Designing an antibody against a ChrR-like cupin

Let us begin with a glutamate. It sits on a helix of our target, a ChrR-like cupin domain-containing protein, and the starting antibody meets it with a salt bridge and with hydrogen bonds to both its side chain and its backbone.

Here is the target: MTHPEAIHFGENDLPFIDIGDGSQLKVLQLKRGEGLWIIENIFQAGYEVDKHKHTGPVWGYTSAGAWKYKEYDYVNRAGSFLYEPAGSVHTLQCVENNTRVWFQMYGSNINLDADDNITSIVDGQLTLDFYLAMCEEQGLPRPNVLVE

And here is the starting antibody Fv: VH: QVQLQQSDAELVKPGASVKISCKASGYTSTKTKMHWAKQKPEQGLEWIGYIRPSTGETKYNEKFKGKATLTADKSSSTAYMQLNSLTSEDSAVYFCKRGFHRHWGQGTTLTVSS VL: DIQMTQSPASLSVSVGETVTITCRASENIDFMLAWYQQKQGKSPQLLVYAASMRGDGVPSRFSGSGSGTQYSLKINSLQSEDFGSYYCQHFGKTSQTFGGGTRLEIK

Modelled complex:
């Protein structure tokens, strides 16, 4: 029996897709059994993610730029560690161009309207399917995302 | 910002052909598909097809095979749609649309009249 | 090809009301759906992409929802500038297909 090997992606091994006005998404990993999905975003100033609730925990690491939750005073900048407990609710706002954030998420994002009604549920599988479709639409190589 | 500028309105006779252009500015990728859509007066939108400028890859809605021909000149960032054997049913506004759904041309009105 | 059935075809409502427009796909489209608003004589404007993601600068009274084959656009507390036509569109597979449209008129 051999040991499982580490898996490495360099910066250019998986493409970013454009998701609007220069903001971008990359999917690094999906583990279906655990509900785990790992993504990386590049956001442009003014980009927003609507109010949403996380069903599981989320970790975020900011490598460049600045972004915040509208609900709180702190600003995530390069080097910032962010932990979002299961059940947390917030609205993401990007403050600076070329803001880069790595997210590790478990479970789903529940999108909410202004009256707190559920509008959609986004999980890792949906995000992966979207990413693959947009790679094809945008003429990017089909990515070899780590899927288990 | 990506901007899509389409050619001017056309008034043509039945049986003729027309070539509508769509020039993209503010972007750098020829790998992203350019889509075309038709809208007749007081009617909905119909997808015509796409071209990928970098490769010339095309796909057409079956209803428009033989009617529309999509080409691109990647050096000028311009996509073209040629419509052949025009009839009054081809009178419509035609839109180009970039990639993911974000950017639309202003539309080109085609009137086919005897 | 994927068929998109949009309803209602037209709707007459008053300012301040809440409306819901629906699109049904002939097969699972996995949230690969956009919603557009089109004013008379103008090109369509993006409202929602990926079924529920609101486009930049789009007012929060617009929201998209749904999964699988069933999708909706909700407009809360209608404003006078919201009257016009609305379309869904499937994207992200080998073809792009529009719904038949919904004309939203002042009652």
């Amino acid at each position: 029996m051999t040991h499982p090997e580490a898996i490495h992606f360099g910066e250019n091994d998986l493409p970013f897709i454009d998701i609007g006005d220069g903001s971008q998404l990359k999917v690094l990993q999906l583990k279906r059994g655990e509900g785990l999905w790992i993504i990386e975003n590049i956001f442009q100033a003014g980009y927003e993610v609507d109010k949403h609730k996380h069903t599981g925990p989320v970790w975020g690491y900011t490598s460049a730029g600045a972004w915040k939750y509208k609900e709180y005073d702190y600003v995530n900048r390069a080097g910032s560690f962010l932990y979002e407990p299961a059940g947390s609710v917030h609205t993401l706002q990007c403050v600076e161009n070329n803001t880069r954030v790595w997210f590790q998420m478990y479970g789903s994002n529940i999108n909410l309207d202004a009256d707190d009604n559920i509008t959609s549920i986004v999980d890792g599988q949906l995000t992966l399917d979207f990413y693959l479709a947009m790679c094809e639409e945008q003429g990017l190589p089909r990515p070899n995302v780590l899927v288990e | 910002q990506v901007q899509l500028q389409q050619s001017d309105a056309e008034l043509v006779k039945p049986g003729a052909s027309v070539k509508i252009s769509c020039k993209a500015s503010g972007y750098t990728s020829t790998k992203t598909k350019m889509h075309w859509a038709k809208q007749k007066p007081e009617q909905g939108l119909e997808w015509i097809g796409y071209i990928r400028p970098s490769t010339g890859e095309t796909k057409y809605n079956e209803k428009f095979k033989g009617k529309a021909t999509l080409t691109a000149d990647k050096s000028s960032s311009t996509a073209y749609m040629q419509l052949n054997s025009l009839t009054s049913e081809d009178s419509a506004v035609y839109f180009c649309k970039r990639g993911f759904h974000r950017h639309w041309g202003q539309g080109t009105t085609l009137t086919v009249s005897s | 090809d994927i068929q998109m059935t949009q309803s209602p075809a037209s709707l007459s409502v008053s300012v301040g009301e809440t409306v819901t427009i629906t699109c049904r796909a002939s097969e699972n489209i996995d949230f690969m759906l956009a919603w557009y608003q089109q004013k008379q004589g103008k090109s369509p404007q993006l409202l929602v992409y990926a079924a529920s993601m609101r486009g930049d600068g789009v007012p929060s009274r617009f929201s998209g929802s749904g999964s699988g084959t069933q999708y909706s656009l909700k407009i809360n507390s209608l404003q006078s500038e919201d009257f016009g036509s609305y379309y869904c569109q499937h994207f992200g597979k080998t073809s792009q297909t529009f719904g038949g449209g919904t004309r939203l008129e002042i009652k």

Every structure we discuss is a computer prediction, and every outcome is calculated from the modelled interface rather than measured. Numbering runs sequentially along each chain, without a standard antibody scheme. Antibody residues carry VH or VL, and residues with no chain label belong to the target.

Our glutamate is E137, held by VH K33 and VH H35. Beside it is E136, and the same helical stretch offers the acidic D129 and the hydrophobic L126, F130 and M134. VL also reaches the target's strands, around T119. Each mutant is made from the best design so far, the working design, and compared with it.

1. We start with VH K31N and VL F31L. The lysine, in CDR-H1, rests against target G139, and the phenylalanine, in CDR-L1, against L126. Predicted affinity rises, and this mutant becomes the working design. Both new residues keep the old partners, and VL D30 now meets L126 too. A smaller hydrophobic side chain may let CDR-L1 settle closer to the helix, but we cannot divide the credit between the replacements.

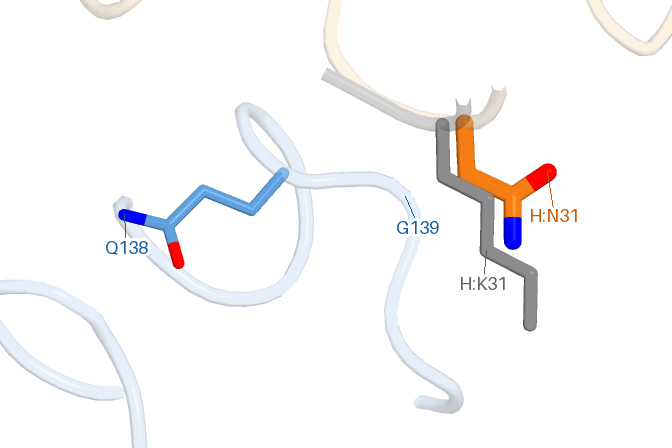
VH K31N beside target Q138 and G139, with the old side chain in gray, the new one in orange and the target's residues in blue. Here and below, any dashes link polar atoms that lie close in one sampled model; only those that persist from model to model count as bonds in the text.

2. Now consider VL Y49F. This framework tyrosine lies against I19 and D21 and hydrogen-bonds to D21 and Y47 of the target. Predicted affinity holds about level, so we keep the tyrosine. Phenylalanine, lacking the hydroxyl, retains only the contact with I19. Those hydrogen bonds apparently add little overall, perhaps because water serves their partners just as well.

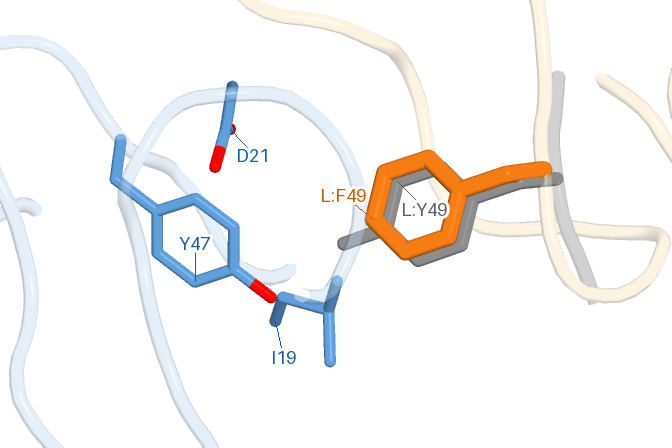
VL Y49F with target I19, D21 and Y47.

3. This mutant combines VH G99A with VL S52G. The glycine, in CDR-H3, only grazes E137, while the serine, in CDR-L2, hydrogen-bonds to S120. There is no clear predicted change, and neither replacement is kept. Alanine makes fuller contact with E137, but the new glycine lets go of the target, and VL D30 loses both its contact with L126 and its closeness to D129. Small effects may be cancelling.

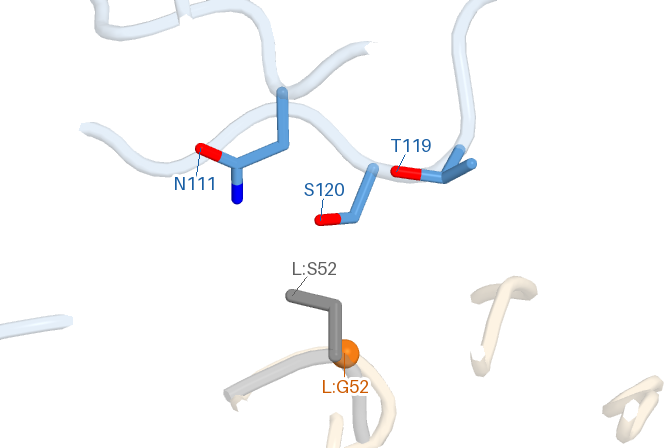
VL S52G with target N111, T119 and S120.

4. In CDR-L2 we try VL S52I/D56L. The serine has its bond to S120, and the aspartate brushes D21, G46 and Y47. Predicted affinity stays much the same, and the working design stands. Isoleucine only skims N111, S120 and V122, while leucine settles against D21 and G46, and VL M53 meets Y47. Trading a hydrogen bond for more nonpolar contact seems to bring no net advantage here.

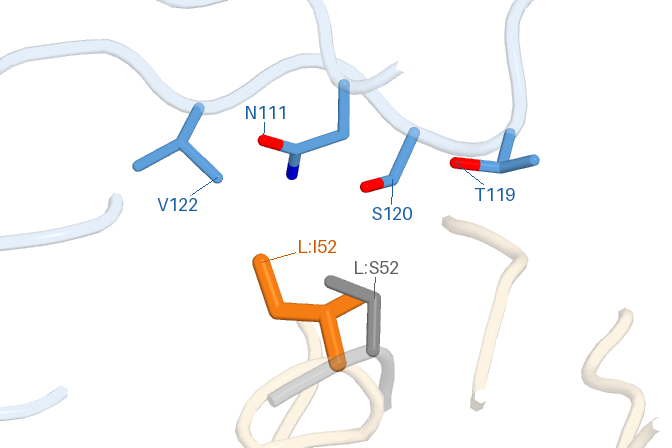
VL S52I with target N111, T119, S120 and V122.

5. Take VL Y49F/R54L. The tyrosine touches I19, D21 and Y47, and the arginine, in CDR-L2, forms salt bridges with E48 and D50. The result is a predicted loss, and we set the mutant aside. Phenylalanine again keeps only I19, and leucine finds no stable partner. Because VL Y49F alone changes little in this same background, the arginine's removal is the likely cause. Leucine has no charge to offer that acidic patch.

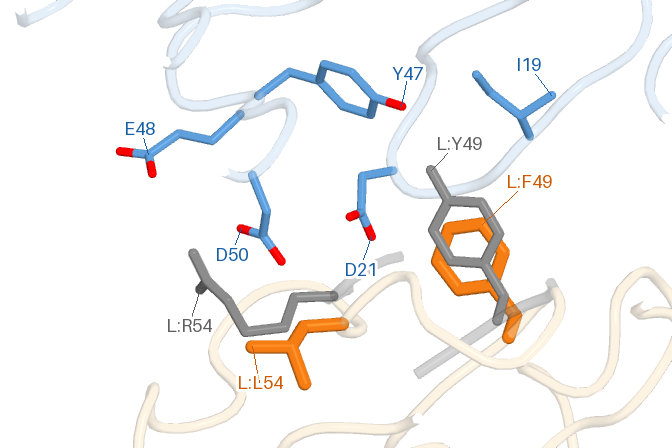
VL Y49F/R54L with target I19, D21, Y47, E48 and D50.

6. Next come VH R52Y and VL D30S. The CDR-H2 arginine forms a salt bridge with E136 and hydrogen-bonds to its backbone. The CDR-L1 aspartate leans on L126, near the similarly charged D129. Predicted affinity falls, so neither goes forward. Tyrosine preserves the backbone bond and reaches G139, but the salt bridge is gone, and serine scarcely reaches L126. The like-charge pairings at D129 and between VH E57 and E136 both disappear. Presumably that relief is outweighed by the lost bridge, the lost packing, or both.

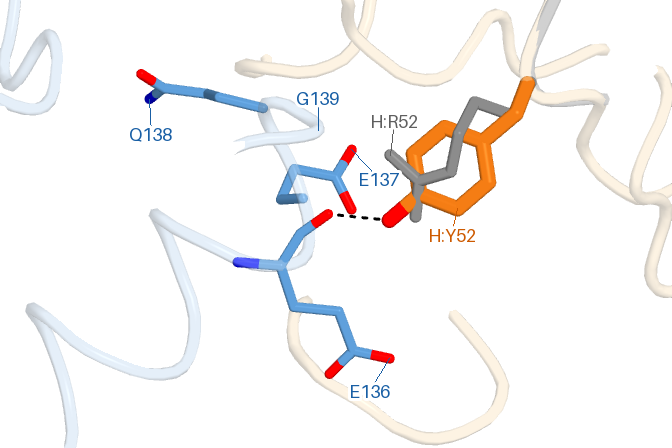
VH R52Y with target E136, E137, Q138 and G139.

7. We return to CDR-H1 with VH N31R, where the asparagine sits against G139. Predicted affinity hardly moves, and asparagine stays. Arginine touches the same glycine, just as the original lysine does. A target glycine offers no side chain to pair with, which may explain the indifference to length and charge. This also hints, without proving it, that VL F31L matters more in our first mutant.

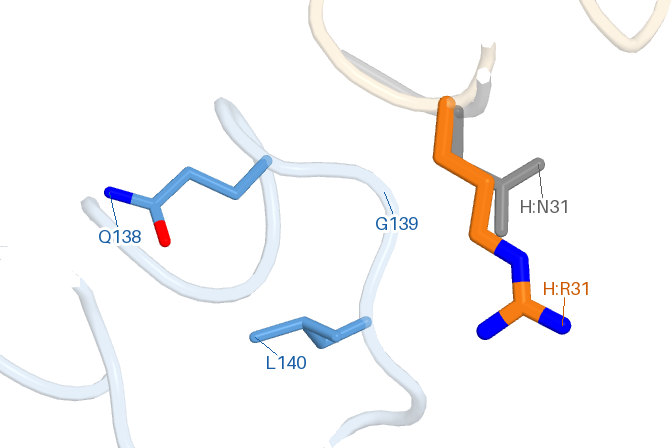
VH N31R with target Q138, G139 and L140.

8. In the same loop we make VH S29N, replacing a serine that has no lasting contact with the target. We get a predicted gain, and a new working design. Asparagine hydrogen-bonds to the backbone of Q138, at the end of the helix. This replacement comes alone, so it earns the credit. Its amide probably spans a gap that the shorter serine cannot.

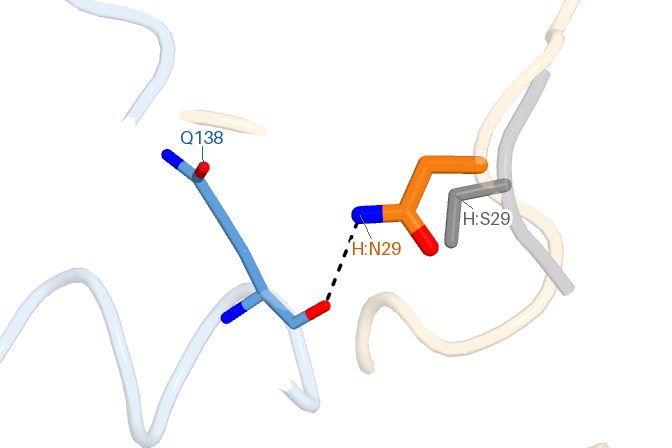
VH S29N with target Q138.

9. Now look at VH N29E/E57K. The asparagine holds the Q138 backbone, and the CDR-H2 glutamate sits near another acid, E136. Predicted affinity drops, and the working design is unchanged. Neither new side chain engages the target consistently, and VL R54 loses its bridge to E48. Unlike asparagine, a charged glutamate cannot donate a hydrogen bond, which offers a plausible explanation, although the lysine may share responsibility.

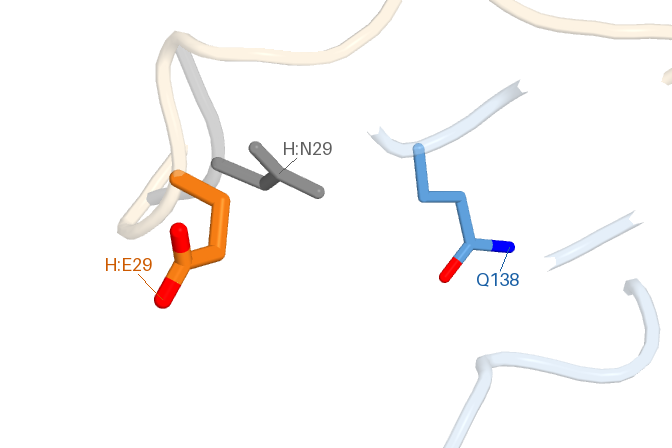
VH N29E with target Q138.

10. Here we pair VH F100S with VL S52M. The CDR-H3 phenylalanine nestles among D18, I19, F130 and M134, and the serine hydrogen-bonds to N111 and S120. This mutant shows a predicted loss and is discarded. The new serine only brushes D18 and M134, and methionine makes glancing contacts around S120. Elsewhere, VL Y49 and VL M53 gain contacts, while VL K74 loses a salt bridge to D113. Since earlier mutants tolerate replacing VL S52, the likelier cause is taking the aromatic ring out of a largely hydrophobic patch.

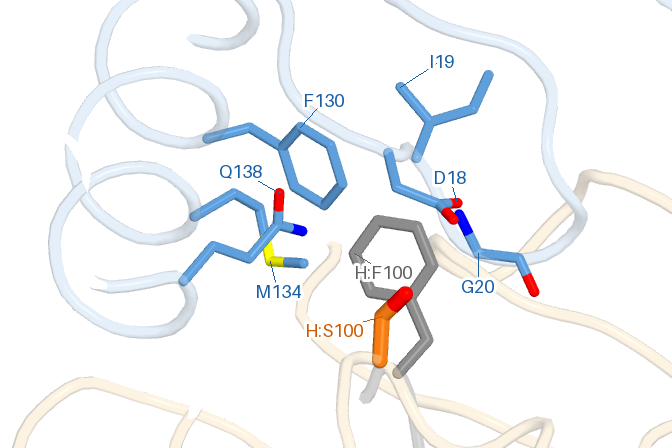
VH F100S with target D18, I19, G20, F130, M134 and Q138.

11. Consider VH T32Y, at a CDR-H1 threonine that lies against Q138. Predicted affinity falls, so threonine remains. Tyrosine still touches Q138 and even adds a hydrogen bond to it. Farther away, VL S52 loses its bond to N111, and VL D56 is no longer close to D21. These contacts do not readily explain the loss, though the larger ring may shift how the antibody sits.

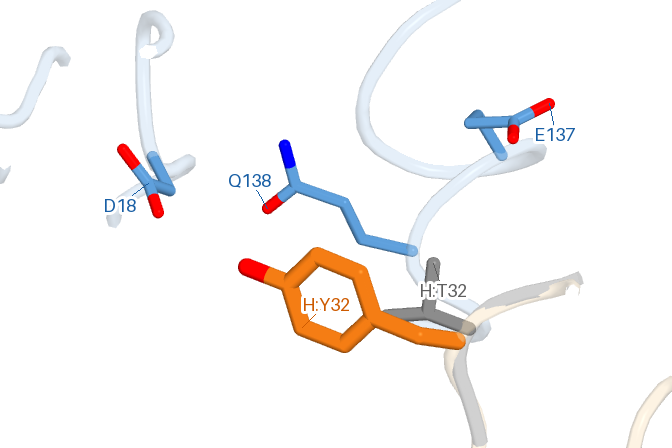
VH T32Y with target D18, E137 and Q138.

12. We turn to VH G99F with VL D30R. The glycine grazes E137, and the aspartate touches L126 beside the negative D129. Predicted affinity rises, and both replacements enter the working design. Phenylalanine lies against M134 and E137. Arginine keeps the L126 contact and forms a salt bridge with D129, while VL L31 gains contact with S120. Filling space and turning repulsion into attraction could each help, in ways that the earlier alanine and serine may not manage, but neither replacement is tested alone.

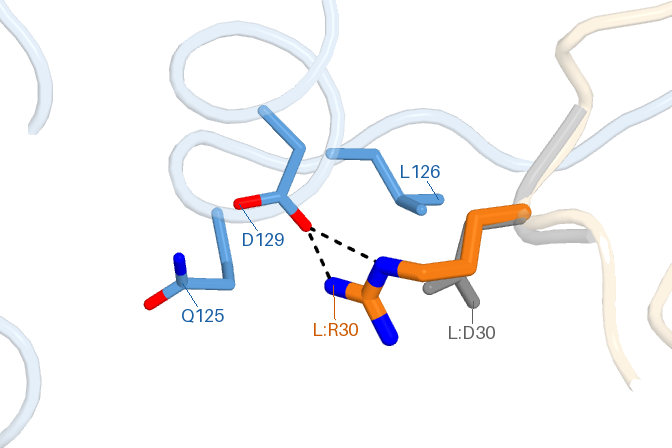
VL D30R with target Q125, L126 and D129.

13. With VL A50M we change a CDR-L2 alanine that only just reaches F130. The prediction is essentially unchanged, and we retain alanine. Methionine does make fuller contact with the F130 ring. Perhaps the cost of holding a flexible side chain still offsets what it buries.

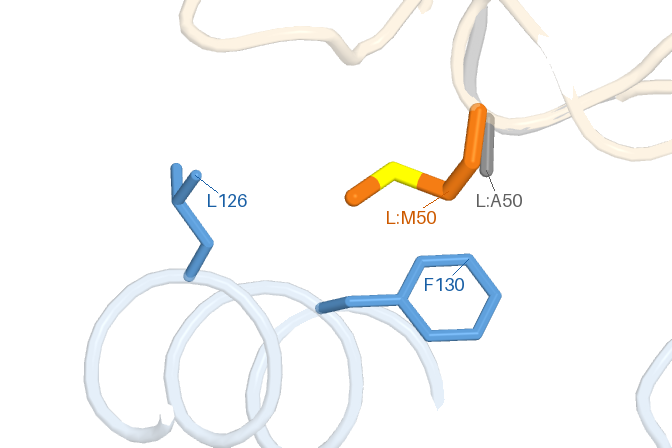
VL A50M with target L126 and F130.

14. Take VH Y50K with VL Y49W. The VH tyrosine, in CDR-H2, has no settled target contact, and the VL tyrosine hydrogen-bonds to Y47. A predicted loss follows, so both tyrosines stay. Lysine merely grazes E137, without a salt bridge, and tryptophan exchanges the hydrogen bond for contact with I19 and F130. An unpaired charge or an oversized ring could be responsible, and this mutant cannot tell us which.

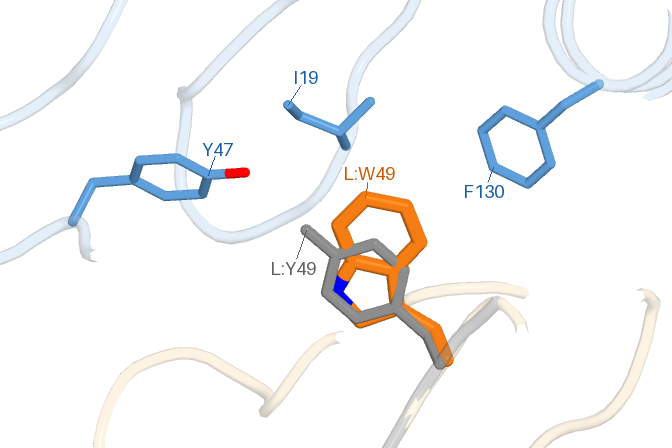
VL Y49W with target I19, Y47 and F130.

The best design overall is mutant 12, carrying VH S29N/K31N/G99F and VL D30R/F31L. Its predicted gain over the start is large, and its interface is modelled with confidence.

Here is its sequence: VH: QVQLQQSDAELVKPGASVKISCKASGYTNTNTKMHWAKQKPEQGLEWIGYIRPSTGETKYNEKFKGKATLTADKSSSTAYMQLNSLTSEDSAVYFCKRFFHRHWGQGTTLTVSS VL: DIQMTQSPASLSVSVGETVTITCRASENIRLMLAWYQQKQGKSPQLLVYAASMRGDGVPSRFSGSGSGTQYSLKINSLQSEDFGSYYCQHFGKTSQTFGGGTRLEIK

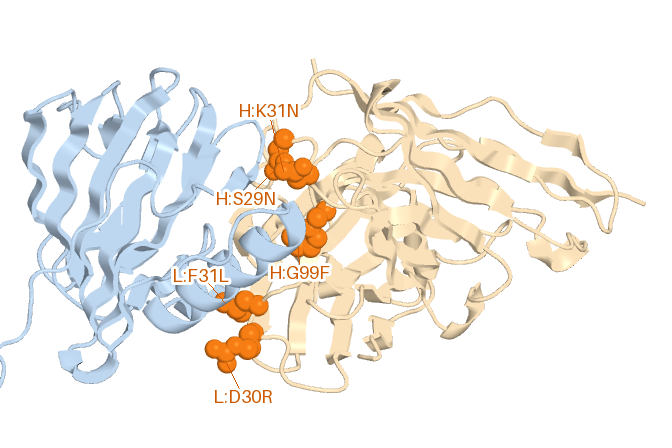
The whole final complex, with the target in pale blue, the antibody in pale orange and the side chains that differ from the start as orange spheres.

So what does this target want from a binder? The predictions favor positive side chains placed to reach its acids: VH K33 and VH R52 at E136 and E137, VL R54 at E48 and D50, and VL R30 at D129. VH H35 adds a hydrogen bond to E137, although its role, like that of VH K33, rests on modelled contacts alone.

They also favor aromatic rings at VH 99 and VH 100, against the surface around M134, with VL L31 and VL M32 covering L126 and F130. At the helix end they favor a neutral amide at VH 29 for the Q138 backbone, and a compact threonine over tyrosine at VH 32. VH 31, VL 50 and VL 52 appear more tolerant.

They argue against giving up the arginine salt bridges, shrinking VH F100 to a small polar residue, or putting an acid at VH 29. And be wary of adding bulk just to make contact, since several mutants touch the target in new places with no rise in predicted affinity.